# Antibody Fv swaps against a plant U-box domain

The target was the U-box domain of U-box domain-containing protein 29 from Arabidopsis thaliana.

Target sequence: TVPSFFKCPISLDVMRSPVSLCTGVTYDRASIQRWLDGGNNTCPATMQLLKTKDFVPNLTLQRLINIWSDSIGRR

Starting Fv, numbered sequentially along each chain: VH: EVQLVQSGAEVKKPGSSVKVSCKASGYTFTGLYMHWVRQAPGQGLEWIGEIGTFLEIAKYNQKFKDRATLTVDKSTSTAYMELSSLRSEDTAVYYCARVDLARFTTFPDVWGQGTLVTVSS VL: DIQMTQSPSSVSASVGDRVTITCKASQSIGNDLAWYQQKPGKSPKLLIYKAGNLESGVPSRFSDSGSGTDFTLTISSLQPEDFATYFCQQNYDLPLTFGGGTKVEIK

The two are predicted to dock like this:
């Protein structure tokens, strides 16, 4: 079972590259970029208008996902 | 197949409240917005509000802000719309409609079958 | 609120006819418009979203054009199953608003 904290709120898939918006919500980079490129100006999860479309990598979450992914590969 | 199944028709007296349910099946309930829209007999469609299932944040049409409450129950994949202080002009078919965020659009694509709410003395 | 004005309010047409329905927004909404079909006693069905995007499973005889304030839904060759009411909906700004509908009747 995939922990919910590793899933992108948009795609519901495990995030390959977690990035955080100014609202504090983390998405897979590809999904949030596509959302914003499609002309959407809100954070999908909070429905709040974004003050900035910039996002930053969530390096801690990336590490946790990588550790988890390695652990299930031993099955 | 994605389906939205709404609760049955209701007959209510003026001044009372109604709570309409909308149960989602055939996909994960998280990652969507649920809209509520009503249609009075022989008339057009009127947006009541929307609620996101991730953080359960609701936004309302100002017309309904003081009387409508949108909620979700993730454990049962069900959205609810409660309308209080009912008047005869609230007689309408009430629809839920979902937006799947994985489609990267905010337009509702799947609608429930509708719930007739009749408000009469 | 953004007002959506549809015309005509109804149209009578024969099978095979080309039917055109228009929708005008009270302000520019870019391409944030959808078209729905509603048959009597049924819920709305999405036909076209974000102007120009045909919903999966919708016949290719349905198309749209326009942006900004003026939008058109076209049924290129009317079929018996197309008897319904059609309405537009803007998603540019809250509250979401709908056109008043256009009833398509087959002669």
């Amino acid at each position: 079972t995939v922990p919910s904290f590793f899933k992108c709120p948009i795609s519901l898939d495990v995030m390959r590259s977690p990035v955080s918006l100014c609202t504090g919500v983390t998405y897979d980079r590809a999904s949030i970029q596509r959302w914003l490129d499609g002309g959407n100006n809100t954070c999908p999860a909070t429905m709040q208008l974004l003050k900035t479309k910039d996002f930053v990598p969530n390096l801690t979450l990336q590490r946790l996902i990588n550790i988890w992914s390695d652990s299930i590969g031993r099955r | 197949e994605v389906q939205l199944v709404q609760s049955g028709a209701e007959v209510k007296k003026p001044g009372s409240s109604v709570k309409v349910s909308c149960k989602a099946s055939g996909y994960t309930f998280t990652g969507l917005y649920m809209h509520w829209v009503r249609q009075a007999p022989g008339q057009g469609l009127e947006w009541i509000g929307e609620i996101g299932t991730f953080l359960e944040i609701a936004k309302y049409n100002q017309k309904f802000k003081d009387r409508a409450t949108l909620t979700v129950d993730k454990s049962t994949s069900t959205a609810y719309m409660e309308l209080s202080s009912l008047r005869s002009e609230d007689t309408a078919v009430y629809y839920c409609a979902r937006v799947d965020l994985a489609r990267f659009t905010t337009f509702p694509d799947v609608w429930g079958q509708g719930t007739l709410v009749t408000v009469s003395s | 609120d953004i007002q959506m004005t549809q015309s005509p309010s109804s149209v009578s047409a024969s099978v095979g006819d080309r039917v055109t329905i228009t929708c005008k927004a009270s302000q520019s909404i870019g391409n944030d418009l959808a078209w729905y079909q509603q048959k009597p006693g049924k819920s709305p069905k999405l036909l076209i979203y974000k102007a120009g995007n045909l919903e999966s499973g919708v016949p290719s005889r349905f198309s749209d054009s326009g942006s900004g304030t003026d939008f058109t839904l076209t049924i290129s060759s009317l079929q018996p199953e197309d008897f319904a009411t059609y309405f537009c909906q803007q998603n540019y700004d809250l509250p979401l608003t709908f056109g008043g509908g256009t009833k398509v009747e087959i002669k």

All structures and binding outcomes here were computed, and none was checked by experiment.

## The heavy CDR2 and CDR3 loops and the light chain

The first candidate was heavy Lys59Ile + heavy Thr105Asp + light Lys50Leu. Heavy Lys59 had hydrogen-bonded to the target backbone at Met47, light Lys50 had done so at Gly38, and heavy Thr105 had grazed target Trp35. Predicted binding was far weaker, so the starting design remained the template. No reliable pose emerged, though removing both hydrogen-bond donors may have contributed.

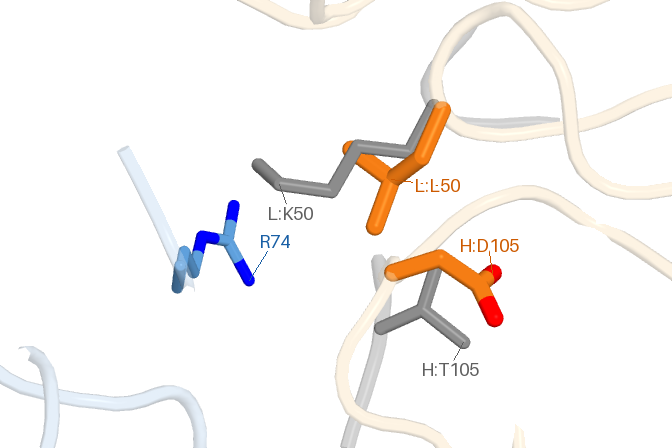
Light Lys50Leu and heavy Thr105Asp with target Arg74, the old binder overlaid on the new pose, with old side chains gray, new ones orange and target residues blue. Only one of the repeated predictions is pictured each time, with dashes for its possible hydrogen bonds; the text counts only contacts that most of the models share.

Heavy Thr105Phe + heavy Thr106Pro + light Asp32Asn replaced two threonines beside target Trp35 and an aspartate without lasting contacts. The calculation strongly disfavored this candidate and could not place it confidently. Proline may have distorted CDR-H3, but it was not tested alone.

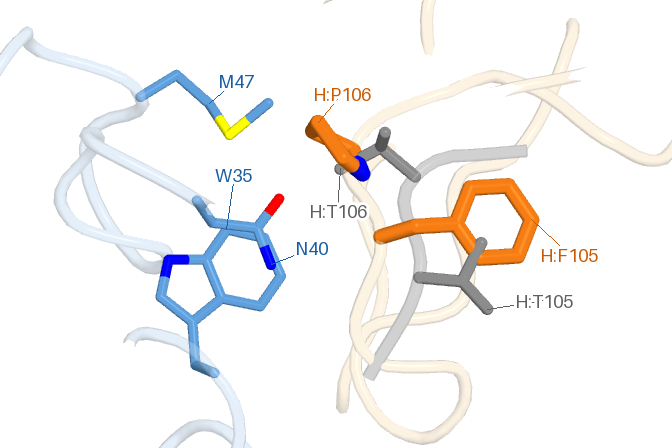
Heavy Thr105Phe and Thr106Pro with target Trp35, Asn40 and Met47.

Heavy Thr105Asn changed only the residue grazing target Trp35. Computed binding went down slightly. The asparagine found no steady partner and heavy Lys59 stopped packing against target Met47, small losses that could explain the dip.

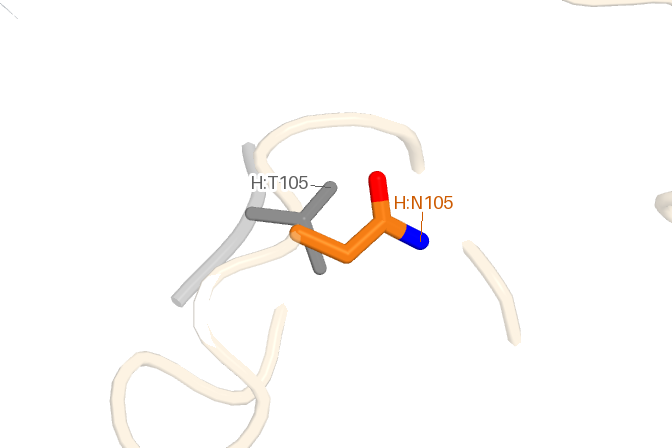
The heavy Thr105Asn swap.

Heavy Phe104Trp enlarged a ring nestled among target Ile10 and the helix residues Ser31, Arg34 and Trp35. It was predicted to diminish binding greatly. Tryptophan kept those neighbors and its backbone bonded to target Asn40, but contacts shifted elsewhere: heavy Ile57 left target Thr46, and light Lys50 lost its hydrogen bond. The bulkier ring may have nudged the other loops out of place.

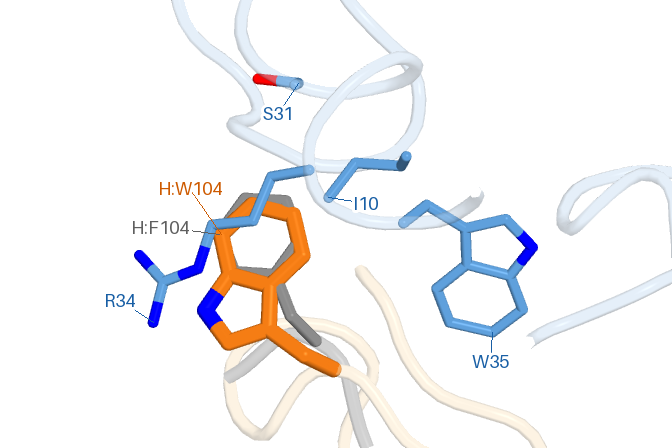
Heavy Phe104Trp with target Ile10, Ser31, Arg34 and Trp35.

Heavy Ile57Arg put a charge where isoleucine had rested on target Thr46. Computed binding fell sharply, with no dependable pose. This spot probably suited a compact, nonpolar side chain.

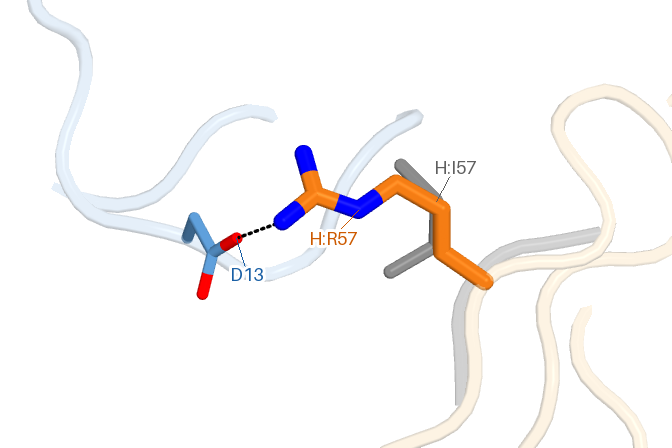
Heavy Ile57Arg with target Asp13, the old binder overlaid on the new pose.

In heavy Phe54Tyr + heavy Thr105Asn + light Asp32Asn, only the phenylalanine had made substantial contact, with target Pro9 and Ala45. Predicted binding was about the same, and the template stayed. Tyrosine kept only Pro9, while light Lys50 gained a hydrogen bond to target Asn40, perhaps an even trade.

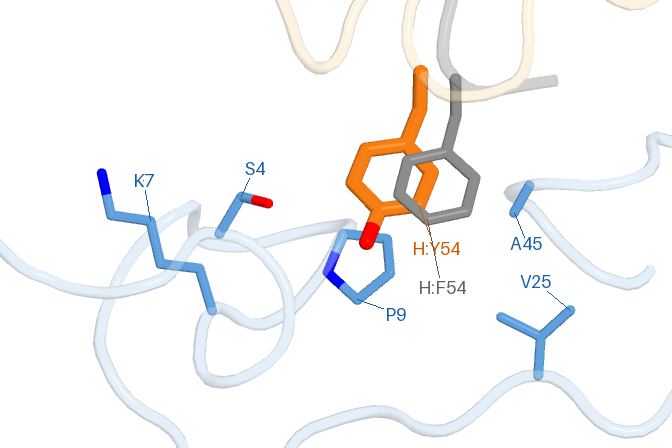
Heavy Phe54Tyr with target Pro9, Val25 and Ala45.

Next came heavy Tyr33Trp + Ile51Val + Phe54Ile. The tyrosine had bonded to the backbone of target Pro44 and leaned on Met47, the isoleucine had brushed Met47, and the phenylalanine had covered Pro9 and Ala45. Computed binding hardly moved, and the swaps were not kept. The replacements preserved those contacts, which likely explained the tie. Tryptophan also reached target Trp35, while light Lys50 lost its bond.

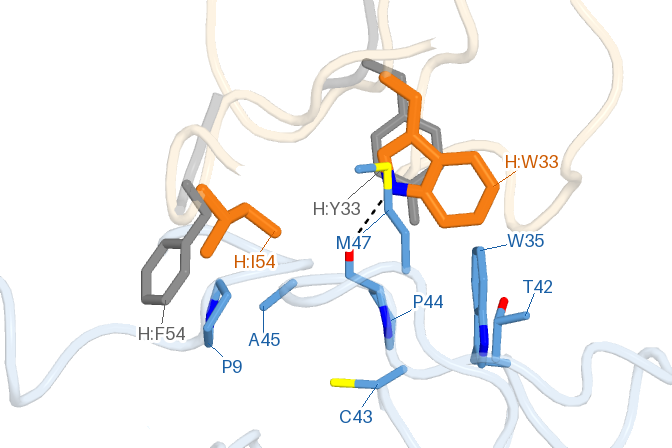
Heavy Tyr33Trp and Phe54Ile with target Pro9, Trp35, Pro44, Ala45 and Met47.

Heavy Glu50Phe + Leu101Phe + Thr106Val altered a glutamate lying against target Met47 and two residues against target Trp35. Predicted binding was much weaker, and the pose was uncertain. The added rings may have crowded the interface, though no swap could be singled out.

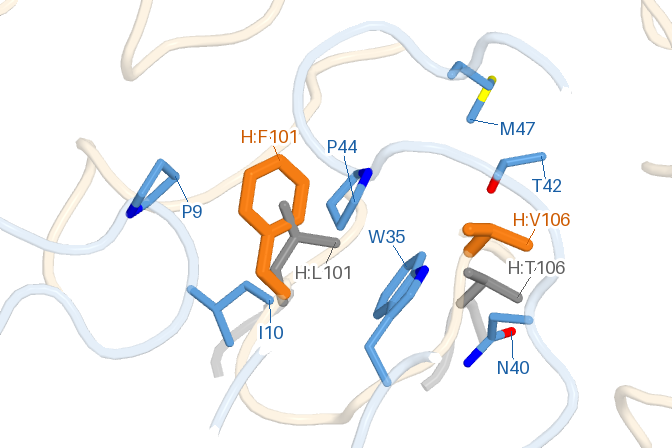
Heavy Leu101Phe and Thr106Val with target Ile10, Trp35 and Pro44.

Heavy Leu101Arg replaced just the leucine on target Trp35. The calculation heavily disfavored it and settled on no trustworthy pose. Burying a charge against this hydrophobic patch was probably costly.

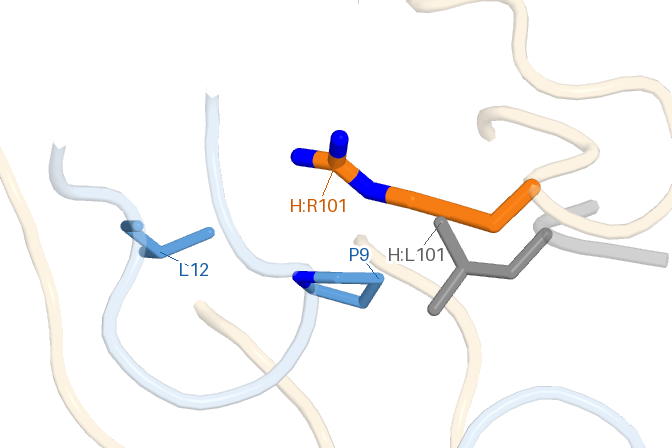
Heavy Leu101Arg with target Pro9 and Leu12, the old binder overlaid on the new pose.

## Heavy CDR1 and CDR2 around target Pro9 and Met47

Heavy Leu32Tyr changed a residue with no persistent target contact. Computed binding went down. Tyrosine made no steady contact either, yet the pose changed, suggesting an indirect effect through loop shape.

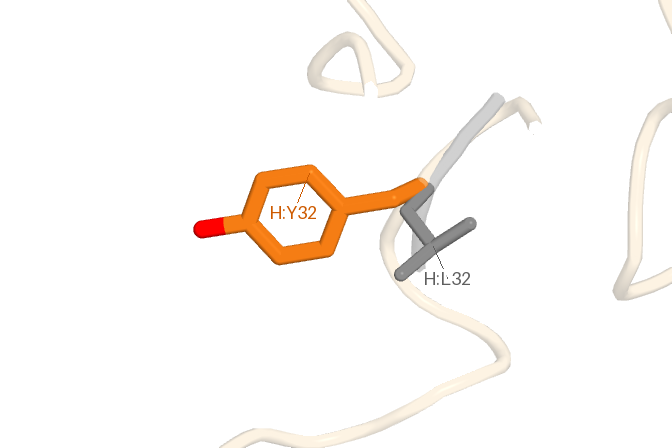
Heavy Leu32Tyr, the old binder overlaid on the new pose.

Heavy Leu55Ser + Lys59Tyr + Phe104Tyr replaced, respectively, the partners of target Ala45 and Thr46, of Met47, and of Ile10 and the neighboring helix. The set was predicted to diminish binding severely and gave no credible pose. Added polarity at heavy 55 or 104 was one possible cause.

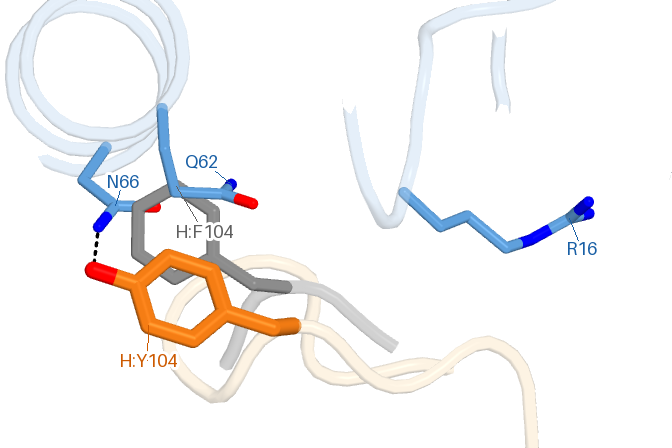
Heavy Phe104Tyr with target Arg16, Gln62 and Asn66, the old binder overlaid on the new pose.

Heavy Glu50Val removed the carboxylate beside target Met47. It was predicted to boost binding, and this candidate became the template. Valine touched the same methionine, so the gain probably came from meeting a greasy side chain without burying a charge.

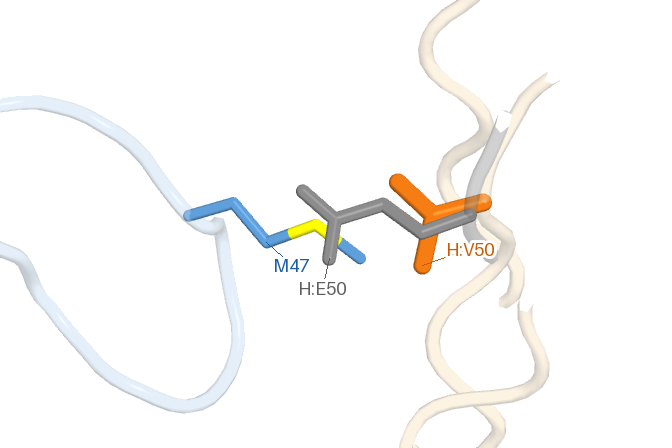
Heavy Glu50Val with target Met47.

Heavy Phe54Tyr, now alone, added a hydroxyl to the ring on target Pro9. The calculation slightly favored it, and it joined the template. Tyrosine still lay against the proline, so the contacts did not explain the small gain.

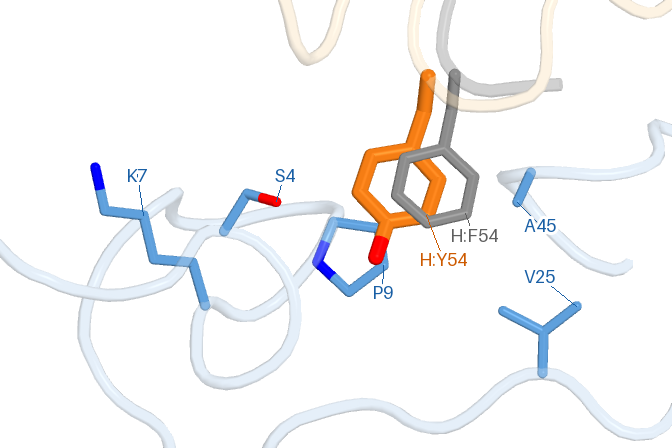
Heavy Phe54Tyr with target Ser4, Lys7 and Pro9.

## The heavy loops along target Ile10 and Pro44

Heavy Phe29Lys + Tyr33His + Thr105Asn replaced a phenylalanine lacking steady contacts, the tyrosine on target Pro44 and Met47, and the threonine skimming target Trp35. Predicted binding was stronger, and all three swaps entered the template. Histidine kept the Pro44 hydrogen bond, while the lysine and asparagine only brushed the target. Heavy Thr28 left target Leu12 and light Lys50 lost its bond, but heavy Thr30 met target Ser11, heavy Leu101 reached target Ile10, and heavy Gly31 paired with Ile10 backbone to backbone. A reseated CDR-H1 may have supplied the gain.

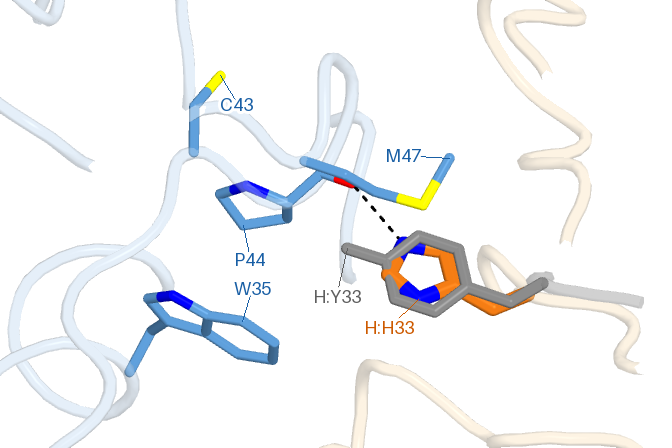
Heavy Tyr33His with target Trp35, Pro44 and Met47.

Heavy Gly31Ala + Leu55Tyr + Ala102Ser changed the glycine bonded to target Ile10, the leucine on target Ala45 and an alanine grazing Ile10. The calculation disfavored the set. The new alanine touched target Ile10 and Leu12 without the backbone bond, tyrosine added target Val25, and serine changed little. Heavy Thr30 and Leu101 lost their recent contacts, so the methyl at heavy 31 may have displaced CDR-H1, though it was not isolated.

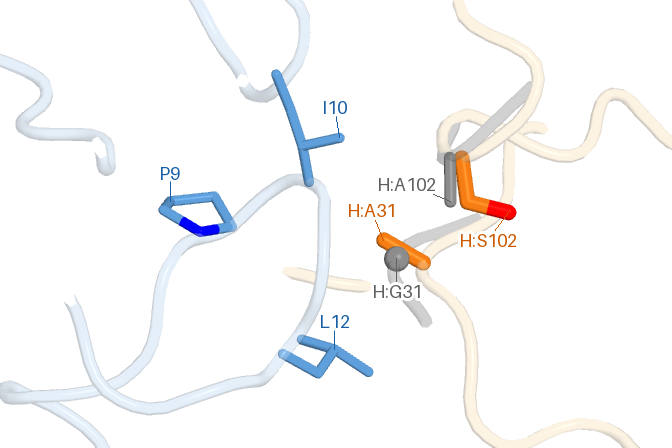
Heavy Gly31Ala and Ala102Ser with target Pro9, Ile10 and Leu12.

Heavy His33Tyr reverted the residue on target Pro44 and Met47. Computed binding was essentially unchanged, and histidine stayed. Tyrosine made the same hydrogen bond, so histidine probably had not driven the earlier gain. Since heavy Thr105Asn alone had been slightly disfavored, heavy Phe29Lys, alone or in combination, seemed the likelier source.

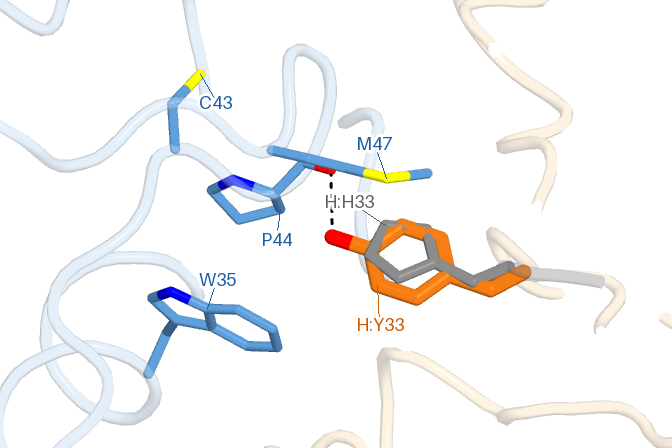
Heavy His33Tyr with target Trp35, Pro44 and Met47.

Heavy Lys29Gln + Thr30Leu + Tyr54Met replaced two residues beside target Ser11 and the ring on target Pro9. Computed binding dropped steeply. Methionine still met Pro9, but glutamine and leucine held no contact, and heavy Gly31 and Leu101 released target Ile10. This again pointed to the seating of CDR-H1.

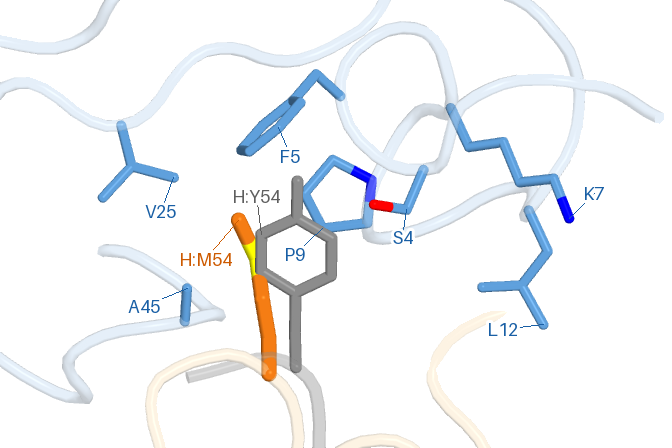
Heavy Tyr54Met with target Pro9, Leu12, Val25 and Ala45.

Heavy His33Met removed the ring that bonded to target Pro44 and rested on Met47. Predicted binding was weaker. The new side chain moved to target Ala45, and heavy Val50 and Lys59 lost target Met47, although heavy Tyr54 gained contacts. Unlike histidine, tyrosine and tryptophan, methionine has neither a ring nor a side-chain donor, which likely mattered.

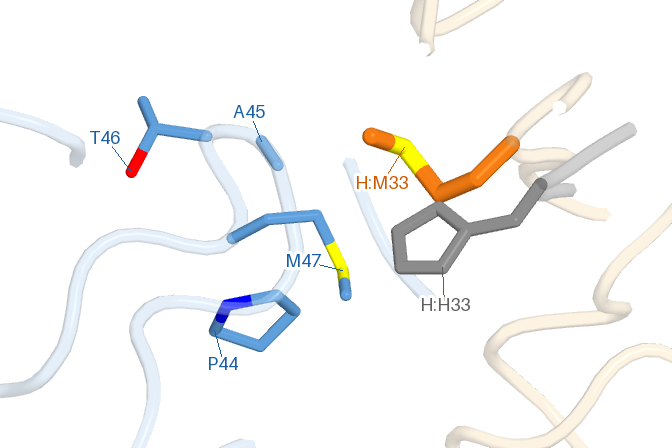
Heavy His33Met with target Pro44, Ala45, Thr46 and Met47.

## The whole interface

The best design carried heavy Phe29Lys + Tyr33His + Glu50Val + Phe54Tyr + Thr105Asn. Its interface was confidently modelled, and its predicted binding was far stronger than at the start.

Final sequence: VH: EVQLVQSGAEVKKPGSSVKVSCKASGYTKTGLHMHWVRQAPGQGLEWIGVIGTYLEIAKYNQKFKDRATLTVDKSTSTAYMELSSLRSEDTAVYYCARVDLARFNTFPDVWGQGTLVTVSS VL: DIQMTQSPSSVSASVGDRVTITCKASQSIGNDLAWYQQKPGKSPKLLIYKAGNLESGVPSRFSDSGSGTDFTLTISSLQPEDFATYFCQQNYDLPLTFGGGTKVEIK

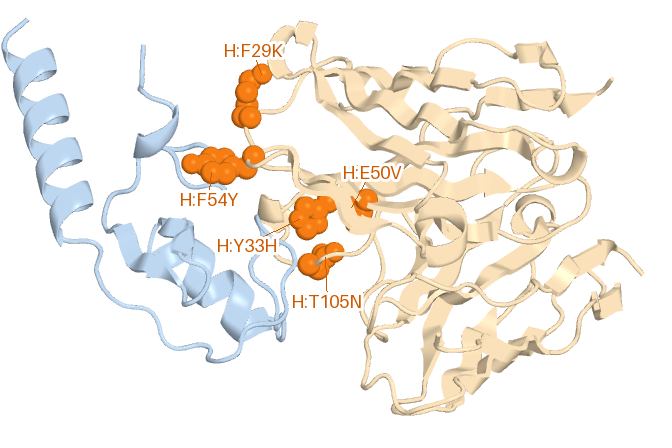
The final complex, with the target pale blue, the binder pale orange and side chains differing from the start as orange spheres.

The predictions favored a largely nonpolar heavy-chain surface secured by hydrogen bonds to the target backbone. Target Ile10 and Trp35 were best served by heavy Leu101 and Phe104, with heavy Thr106 also on Trp35. The target stretch from Pro44 to Met47 suited a hydrogen-bonding ring at heavy 33, a small hydrophobe at heavy 50, and heavy Leu55, Ile57 and Lys59. Target Pro9 accepted several side chains at heavy 54, with tyrosine slightly ahead of phenylalanine, while glycine at heavy 31 allowed backbone pairing with target Ile10.

The calculations argued against charge at heavy 50, 57 or 101, tryptophan at heavy 104, tyrosine at heavy 32, methionine at heavy 33, and combinations that broke the backbone bond between CDR-H1 and target Ile10.